# Nanobody substitutions against a grass serine hydrolase domain

The surface this nanobody covers on its target, a serine hydrolase domain-containing protein from Poaceae, has two main parts. One is a helix face where a tyrosine and a leucine lie among lysines and glutamates. The other is a short strand running into a proline-bearing loop, with backbone groups available for hydrogen bonding.

Target sequence: MGSLAGGVGARRPRFLCLHGFRTSGEIMRKQVVGKWPAEVTARLDLVFADAPFPAEGKSDVHGIFEPPYYEWFQFDKGFTEYRNFDKCLAYIEELMIKEGPFDGLMGFSQGSILSGALPGLQEQVS

Starting nanobody: QVQLVESGGGLVQVGGSLRLSCVVSGSVSSLIIMGWYRQAPGKRREMVADITFNGSTSYAGSVKGRFTISRDNAKKTSYLQMNNVKPEDTGVYYCRLLNLRTYWGQGTQVTVSS

Modelled complex:
């Protein structure tokens, strides 16, 4: 990608945003809008997605941010097995097709695991 | 404005069948995942079934072999065929749409009686 925000074309760089464990797209939106400089957020087209699975347990943000809370995938057996990781990736791929194009991914916590994994998978294909 | 409207709930005898329907109205960019969840009194809402836009399905173990999820993309509708129902299937059934945001219906009561 050439210039980031403020390049020749009129459009802003577009990022699919993947929230953290047992939070939500809306919670991530509030965190970004509330904490980042306005001049940064105004130059980006940020799209916040809810993860596919309702939270199966308590959220660290309970009492701070309102539910509902969602998970991208679940951990089993000492993190040697992820439950629902393949479904999670398929969902993100479909989002990128249907709601794209996106110039990149941005992730908090659990979502950053996905954003790191997805670029590596694309490099394997090319 | 997106709305999800369930229908088909009611009273059914053990071993019987019901078919639930959920129609999505309003403007949505996509119908990526449609699903059904249920909630019994005092319990958390649990997944029953879901179906992706390309037809891949997933089921809770407790309903596999008895329930079938399907969708009609042209009608923006999902269906849950509930066969051989058991008392533990009693609850409020909620349809769900996921396409960046999660949308839920208001729920329809299913009561299995002996």
């Amino acid at each position: 990608m050439g210039s980031l925000a403020g390049g020749v074309g009129a459009r802003r760089p577009r990022f699919l945003c993947l929230h953290g464990f047992r939070t939500s797209g809306e919670i991530m939106r509030k965190q970004v809008v509330g904490k980042w400089p306005a001049e940064v957020t105004a130059r980006l087209d940020l799209v916040f997605a809810d993860a596919p699975f309702p939270a199966e347990g308590k959220s660290d943000v309970h009492g701070i941010f309102e539910p509902p809370y969602y998970e991208w995938f679940q951990f089993d057996k000492g993190f040697t097995e992820y439950r629902n990781f393949d479904k999670c990736l398929a969902y993100i791929e479909e989002l990128m097709i249907k709601e794209g194009p996106f110039d990149g991914l941005m992730g908090f916590s659990q979502g950053s695991i996905l954003s790191g994994a997805l670029p590596g998978l694309q490099e394997q294909v090319s | 404005q997106v709305q999800l409207v369930e229908s088909g709930g009611g009273l059914v005898q053990v071993g019987g069948s019901l078919r639930l329907s959920c129609v999505v109205s309003g403007s949505v960019s996509s119908l990526i995942i449609m699903g059904w969840y249920r909630q019994a009194p005092g319990k958390r809402r649990e997944m029953v079934a879901d179906i992706t836009f390309n037809g891949s399905t997933s089921y809770a173990g407790s309903v596999k072999g008895r329930f079938t999820i399907s969708r009609d993309n042209a009608k923006k509708t999902s269906y849950l065929q509930m066969n051989n129902v058991k008392p533990e299937d009693t609850g409020v059934y909620y349809c769900r749409l996921l396409n960046l945001r999660t949308y839920w219906g208001q729920g329809t009561q299913v009561t299995v009686s002996s």

Residues are numbered sequentially along each chain, not by an antibody scheme. All structures and binding changes here come from a computational assessment of predicted interfaces, not from measurement.

At the start, the binder's CDR1 and CDR2 meet the target helix between Lys87 and Glu99. CDR3 reaches both that helix and the target's strand and loop around Asp50, while framework residues meet target Pro54 and Glu56. Both chains have an Asp50 and a Phe53. Each mutant is made from, and compared with, the best design so far, called the baseline.

## I32Y and F53Y

With I32Y and F53Y in place, predicted binding is weaker than for the baseline. In CDR1, Ile32 rests against target Tyr91, Glu94 and Leu95. Tyrosine keeps these partners, reaches target Lys98 and hydrogen bonds to Glu99, but binder Ser30 loses its own bond to that glutamate. In CDR2, Phe53 lies against target Glu94, which Tyr53 only grazes. The losses may outweigh the added reach, and neither substitution is kept.

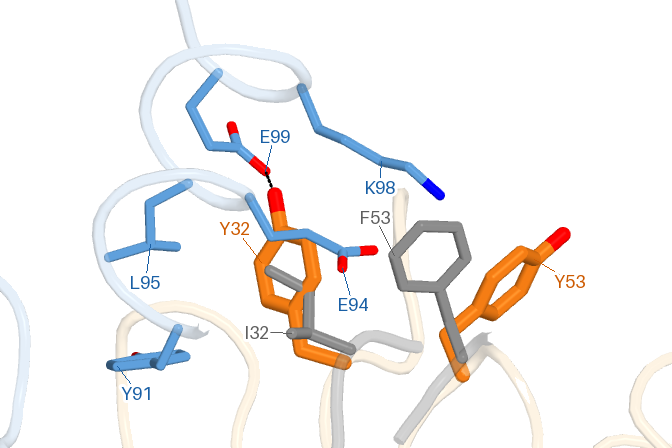
I32Y and F53Y beside target Tyr91, Glu94, Leu95, Lys98 and Glu99, with old side chains gray, new ones orange and target residues blue. Throughout, dashed lines are the polar contacts of just the one model drawn; only those that persist from model to model count as bonds in the text.

## S29I, F53Y and N99R

For S29I, F53Y and N99R, predicted binding is much lower. The mutant cannot be placed reliably on the target, so only the old contacts offer clues. Isoleucine lacks the hydroxyl of CDR1 Ser29, which hydrogen bonds to target Glu99, and arginine adds bulk and charge where CDR3 Asn99 just brushes the helix. The baseline stands.

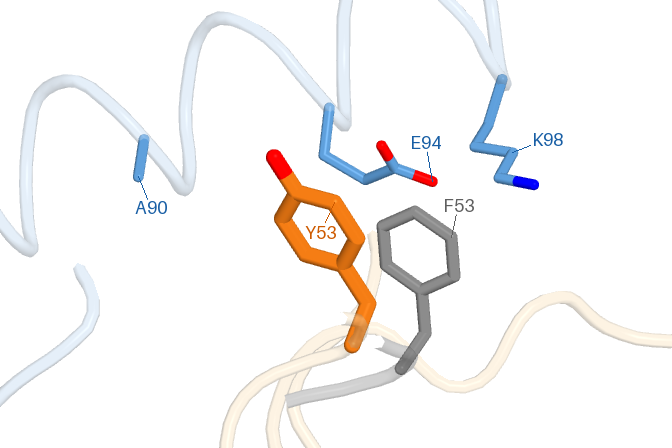
F53Y near target Ala90, Glu94 and Lys98.

## I32G, I33N and N99G

If the binder takes I32G, I33N and N99G, it is expected to bind far less strongly. No dependable bound arrangement emerges. Binder Ile32 and Ile33 both cover target Tyr91, so replacing them probably strips away useful nonpolar surface, while the glycines may loosen CDR1 and CDR3. The set is dropped.

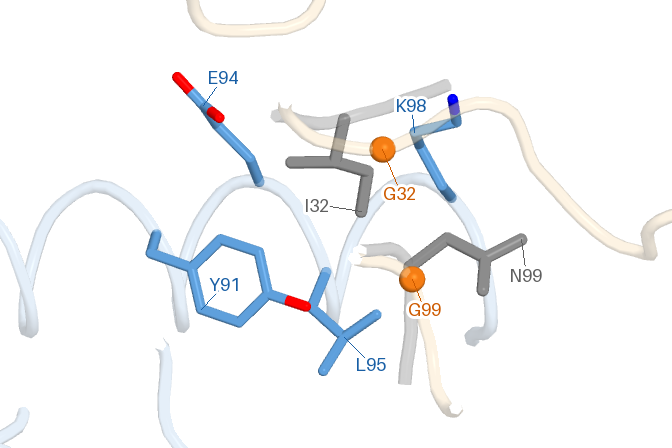
I32G and N99G with target Tyr91, Glu94, Leu95 and Lys98.

## F53Q, S58N and L98K

Judged against the baseline, F53Q, S58N and L98K confer greatly diminished binding in the model. The new contacts are uncertain. Beforehand, binder Phe53 meets target Glu94, CDR2 Ser58 hydrogen bonds to target Lys87, and CDR3 Leu98 sits against target Pro52 and Tyr91. Burying a lysine beside those rings could be costly, though its effect is not isolated. None is retained.

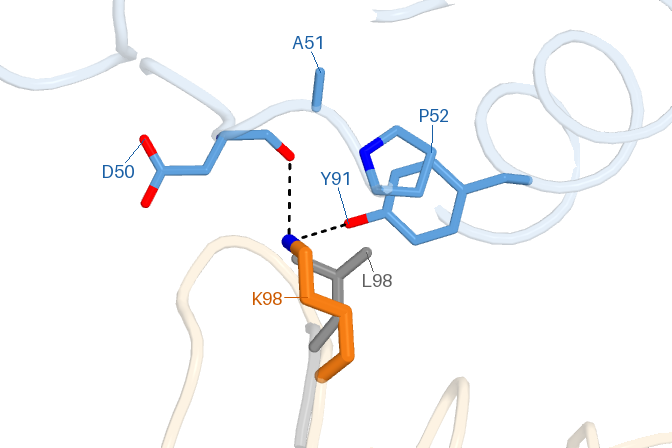
L98K beside target Asp50, Ala51, Pro52 and Tyr91.

## S30Y, S56G and T102S

With S30Y, S56G and T102S in place, modelled binding is stronger than for the baseline. Like the serine before it, CDR1 Tyr30 touches target Lys98 and hydrogen bonds to Glu99, but it also lies against that glutamate. CDR2 position 56 has no steady contact before or after. CDR3 Ser102 preserves the threonine's backbone bond to target Asp50 and its contact with Tyr70.

Elsewhere, binder Asn99 gains a backbone bond to target Tyr91, and binder Ser29 loses its bond to target Glu99. Broader coverage of the helix by the ring is a plausible benefit, although the substitutions are not tested separately. All three enter the baseline.

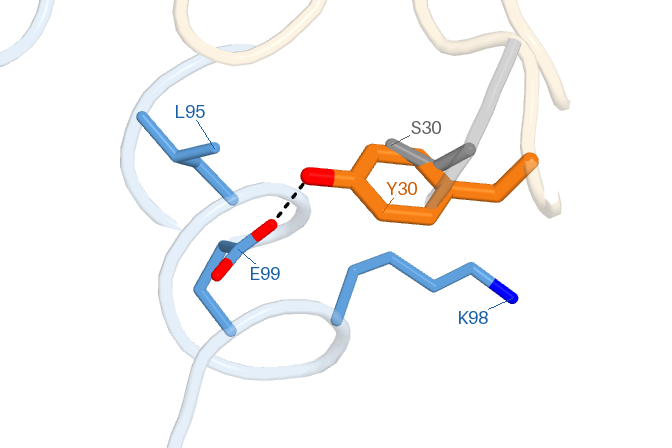
S30Y with target Leu95, Lys98 and Glu99.

## Y30R, S58D and R96D

For Y30R, S58D and R96D, computed binding is sharply lower, and the complex has no trustworthy geometry. The binder gives up the Tyr30 ring, gains an acid near target Lys87, and reverses the charge of CDR3 Arg96, which bonds to the backbone of target Pro52. Aspartate has neither arginine's reach nor its hydrogen bond donors, which may contribute. The mutant is set aside.

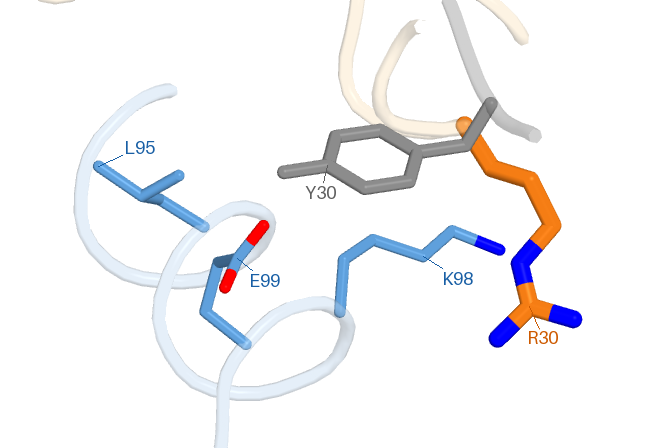
Y30R laid onto the earlier design's pose, near target Leu95, Lys98 and Glu99.

## Y30F, I33Y and R101P

Given Y30F, I33Y and R101P, the binder is predicted to bind much less strongly. Its placement is unresolved, leaving several possible causes. Phe30 lacks the hydroxyl for bonding to target Glu99, Tyr33 may crowd target Tyr91, and proline constrains the CDR3 backbone where Arg101 skims target Asp50. The baseline is unchanged.

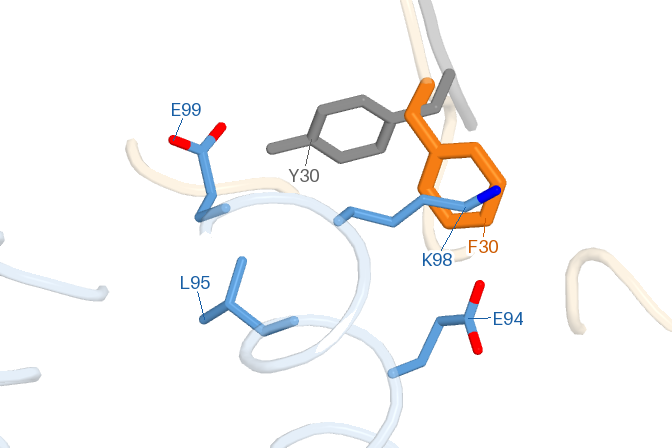
Y30F superimposed on the earlier pose, with target Glu94, Leu95, Lys98 and Glu99.

## D50E and S58H

Relative to the baseline, D50E and S58H confer greatly reduced predicted binding. Binder Asp50, in CDR2, forms a salt bridge with target Lys87; the longer glutamate loses it and merely brushes target Phe53. Binder His58 settles against that lysine, which Ser58 only grazes in this baseline, and binder Ser102 gains a bond to target Tyr70. Larger side chains may fit poorly around the lysine, and both are discarded.

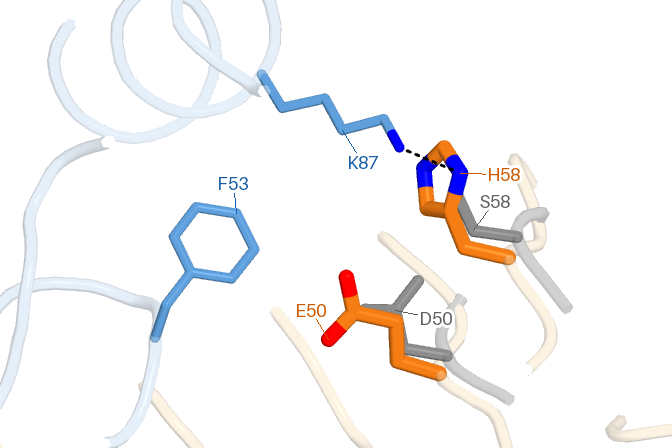
D50E and S58H beside target Phe53 and Lys87.

## Y30V and L98K

With Y30V and L98K in place, binding is expected to be far weaker than for the baseline. No reliable complex is obtained. Valine cannot reproduce the bond from binder Tyr30 to target Glu99, and lysine again replaces the leucine facing target Pro52 and Tyr91. This fits a nonpolar preference at binder position 98 without proving it. Neither change is kept.

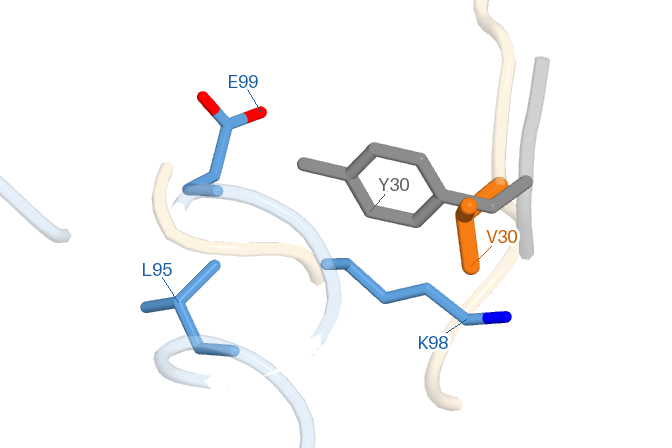
Y30V placed on the earlier pose, near target Leu95, Lys98 and Glu99.

## D50Y and L100I

For D50Y and L100I, modelled binding is much lower, with no well-defined docking. Tyrosine puts a large neutral ring in place of the acid paired with target Lys87. Isoleucine moves the branch point of CDR3 Leu100, which contacts target Val47, Phe48, Ala49 and Leu95 and bonds backbone to backbone with target Asp50. This mutant alone cannot separate the two effects, and the baseline holds.

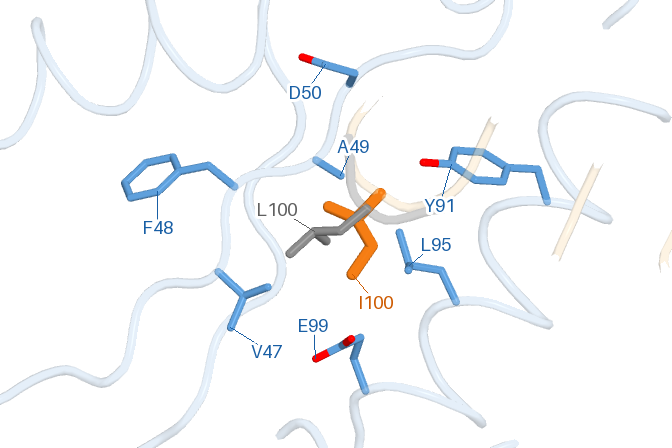
L100I overlaid on the earlier pose, among target Val47, Phe48, Ala49, Asp50 and Leu95.

## Y30D and S58R

If the binder carries Y30D and S58R, it is predicted to bind far less strongly. Asp30 makes a salt bridge with target Lys98 but puts a negative charge beside Glu99, the tyrosine's hydrogen bond partner. Binder Arg58 lies against target Phe53 and Lys87, and binder Asp50 loses its bridge to that lysine. Repulsion and crowding may outweigh the gains, which include binder Ile32 reaching target Lys98. The pair is dropped.

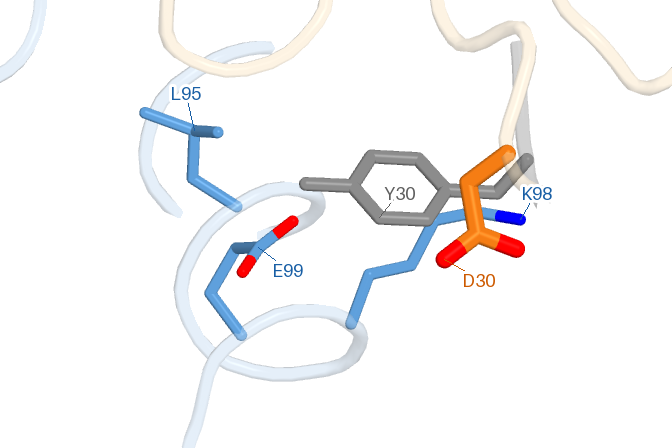
Y30D beside target Leu95, Lys98 and Glu99.

## I32K, I33L and F53Y

Compared with the baseline, I32K, I33L and F53Y confer much poorer computed binding. Binder Lys32 forms a salt bridge with target Glu94 but gives up Tyr91 and Leu95. Binder Leu33 and Tyr53 make no steady contact, and Tyr30 lets go of target Glu99.

Away from the helix, binder Arg44 gains contact with target Glu56 and Gly57, and binder Arg101 pairs with target Glu26. These additions apparently cannot replace close packing along the helix, and the baseline stays.

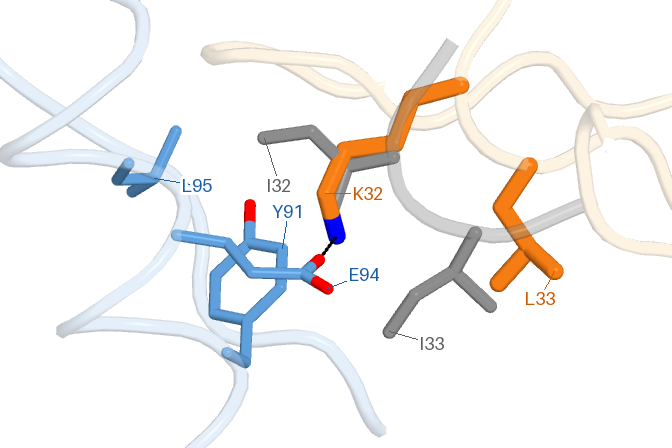
I32K and I33L with target Tyr91, Glu94 and Leu95.

## L98I, N99W and S102Y

With L98I, N99W and S102Y in place, predicted binding falls far below the baseline. The new contacts cannot be assigned with confidence. All three sites are in CDR3, where Leu98 meets target Pro52 and Tyr91, Asn99 makes a backbone bond to that tyrosine, and Ser102 makes one to target Asp50. Two large rings and altered branching may distort this closely fitted loop. None is carried forward.

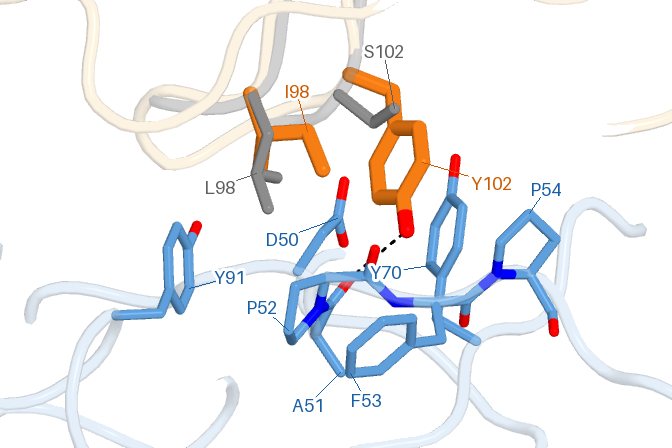
S102Y and L98I near target Asp50, Pro52, Pro54, Tyr70 and Tyr91.

## I32L and L100I

For I32L and L100I, predicted binding is about steady. Binder Leu32 keeps the isoleucine's helix partners, although Ile33 loses contact with target Tyr91. Binder Ile100 retains target Val47, Ala49 and the backbone bond to Asp50, trading Phe48 and Leu95 for Glu99. Both sites seem to tolerate a similar aliphatic residue, which points to D50Y as the likelier problem in the earlier pairing with L100I. The baseline is retained.

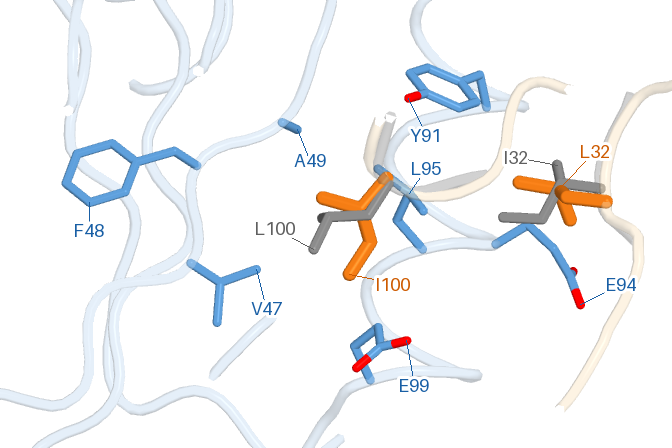
L100I and I32L among target Val47, Ala49, Tyr91, Glu94, Leu95 and Glu99.

## F53W and L100T

If the binder takes F53W and L100T, it is expected to bind more strongly. Where binder Phe53 rests only on target Glu94, Trp53 spreads across Ala90, Tyr91 and Glu94 and hydrogen bonds to the glutamate, presumably through its indole NH. The smaller Thr100 packs against target Ala49 alone but preserves the backbone pairing with target Asp50.

Binder Ile32 also reaches target Lys98, and binder Ser102 adds packing with target Asp50 and a bond to Tyr70. The bridge from binder Asp50 to target Lys87 disappears, so it seems dispensable here. The indole is an attractive explanation, but threonine may also help CDR3 settle. Both join the baseline.

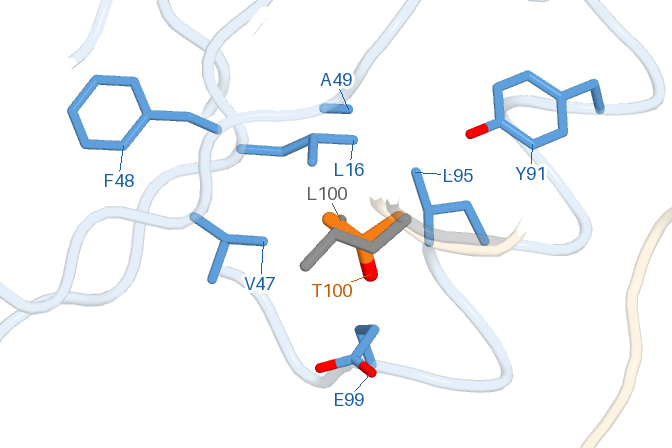
L100T with target Val47, Phe48, Ala49, Tyr91, Leu95 and Glu99.

## R96S and S102M

Judged against this baseline, R96S and S102M confer greatly diminished predicted binding. Binder Ser96 has no steady contact, forfeiting arginine's bond to the backbone of target Pro52. Binder Met102 keeps the backbone bond to target Asp50 and touches Pro52 and Tyr70, but loses serine's hydrogen bond to that tyrosine. The lost bonds probably matter more than the return of the bridge between binder Asp50 and target Lys87. Neither substitution is adopted.

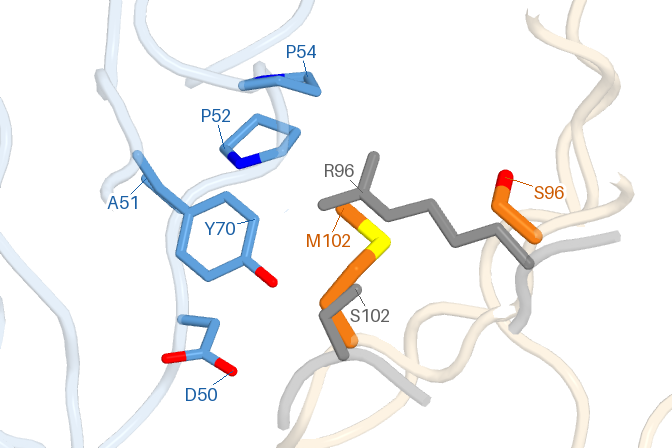
S102M and R96S beside target Asp50, Pro52, Pro54 and Tyr70.

## I33T and S102K

With I33T and S102K in place, modelled binding is much weaker than for the baseline, and the binder's position is uncertain. Thr33 offers less nonpolar surface than the isoleucine that meets target Tyr91. Lys102 may be too long for the space serine occupies by target Asp50 and Tyr70. The baseline remains as it is.

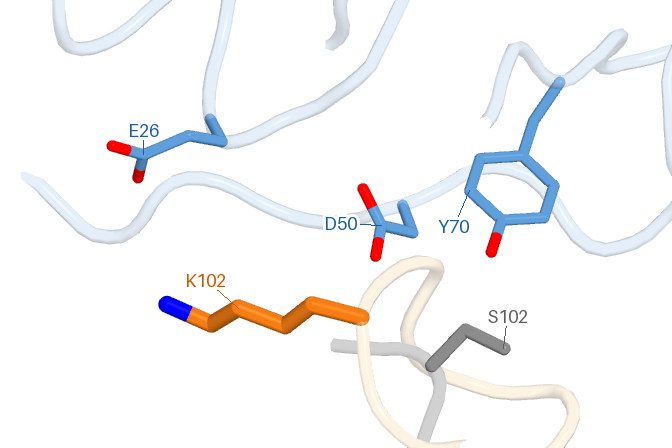
S102K laid onto the earlier pose, near target Glu26, Asp50 and Tyr70.

## S30Y, F53W, S56G, L100T and T102S together

The best design overall carries these five substitutions. It is predicted to bind far better than the starting nanobody, and its interface is modelled with confidence.

Final sequence: QVQLVESGGGLVQVGGSLRLSCVVSGSVSYLIIMGWYRQAPGKRREMVADITWNGGTSYAGSVKGRFTISRDNAKKTSYLQMNNVKPEDTGVYYCRLLNTRSYWGQGTQVTVSS

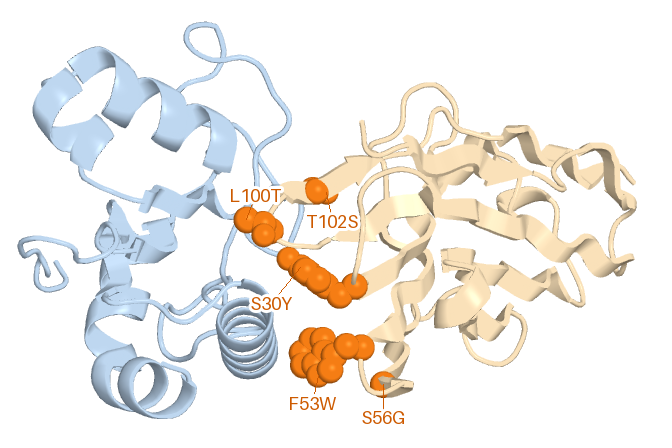
The whole final complex, with the target pale blue, the binder pale orange and side chains that differ from the start as orange spheres.

## What this target wants from a binder

Along the target helix, the predictions favor nonpolar packing flanked by rings that can donate hydrogen bonds. Binder Ile32, Ile33 and Leu98 cover target Tyr91, with leucine apparently tolerated at position 32. Binder Tyr30 and Trp53 lie against target Glu99 and Glu94, respectively, and bond to them.

Along the strand and loop, they favor backbone hydrogen bonds. Binder positions 100 and 102 both hold target Asp50: the first accommodates leucine, isoleucine or threonine, while the second appears to suit a small hydroxyl side chain. Binder Arg96 and Arg44 reach the backbones of target Pro52 and Glu56, and framework Tyr37 and Trp104 cover target Pro54. Binder Arg101 pairs with target Glu26, though it sits near the like charge of target Arg29.

The predictions disfavor mutants with a charge at binder positions 30, 32 or 98, larger residues at 50, 58 or 102, or replacements for Ile33 or Arg96. These are inferences from combined substitutions, so no single one is established as harmful. Overall, they favor preserving helix packing and backbone bonds over trading either for a new salt bridge.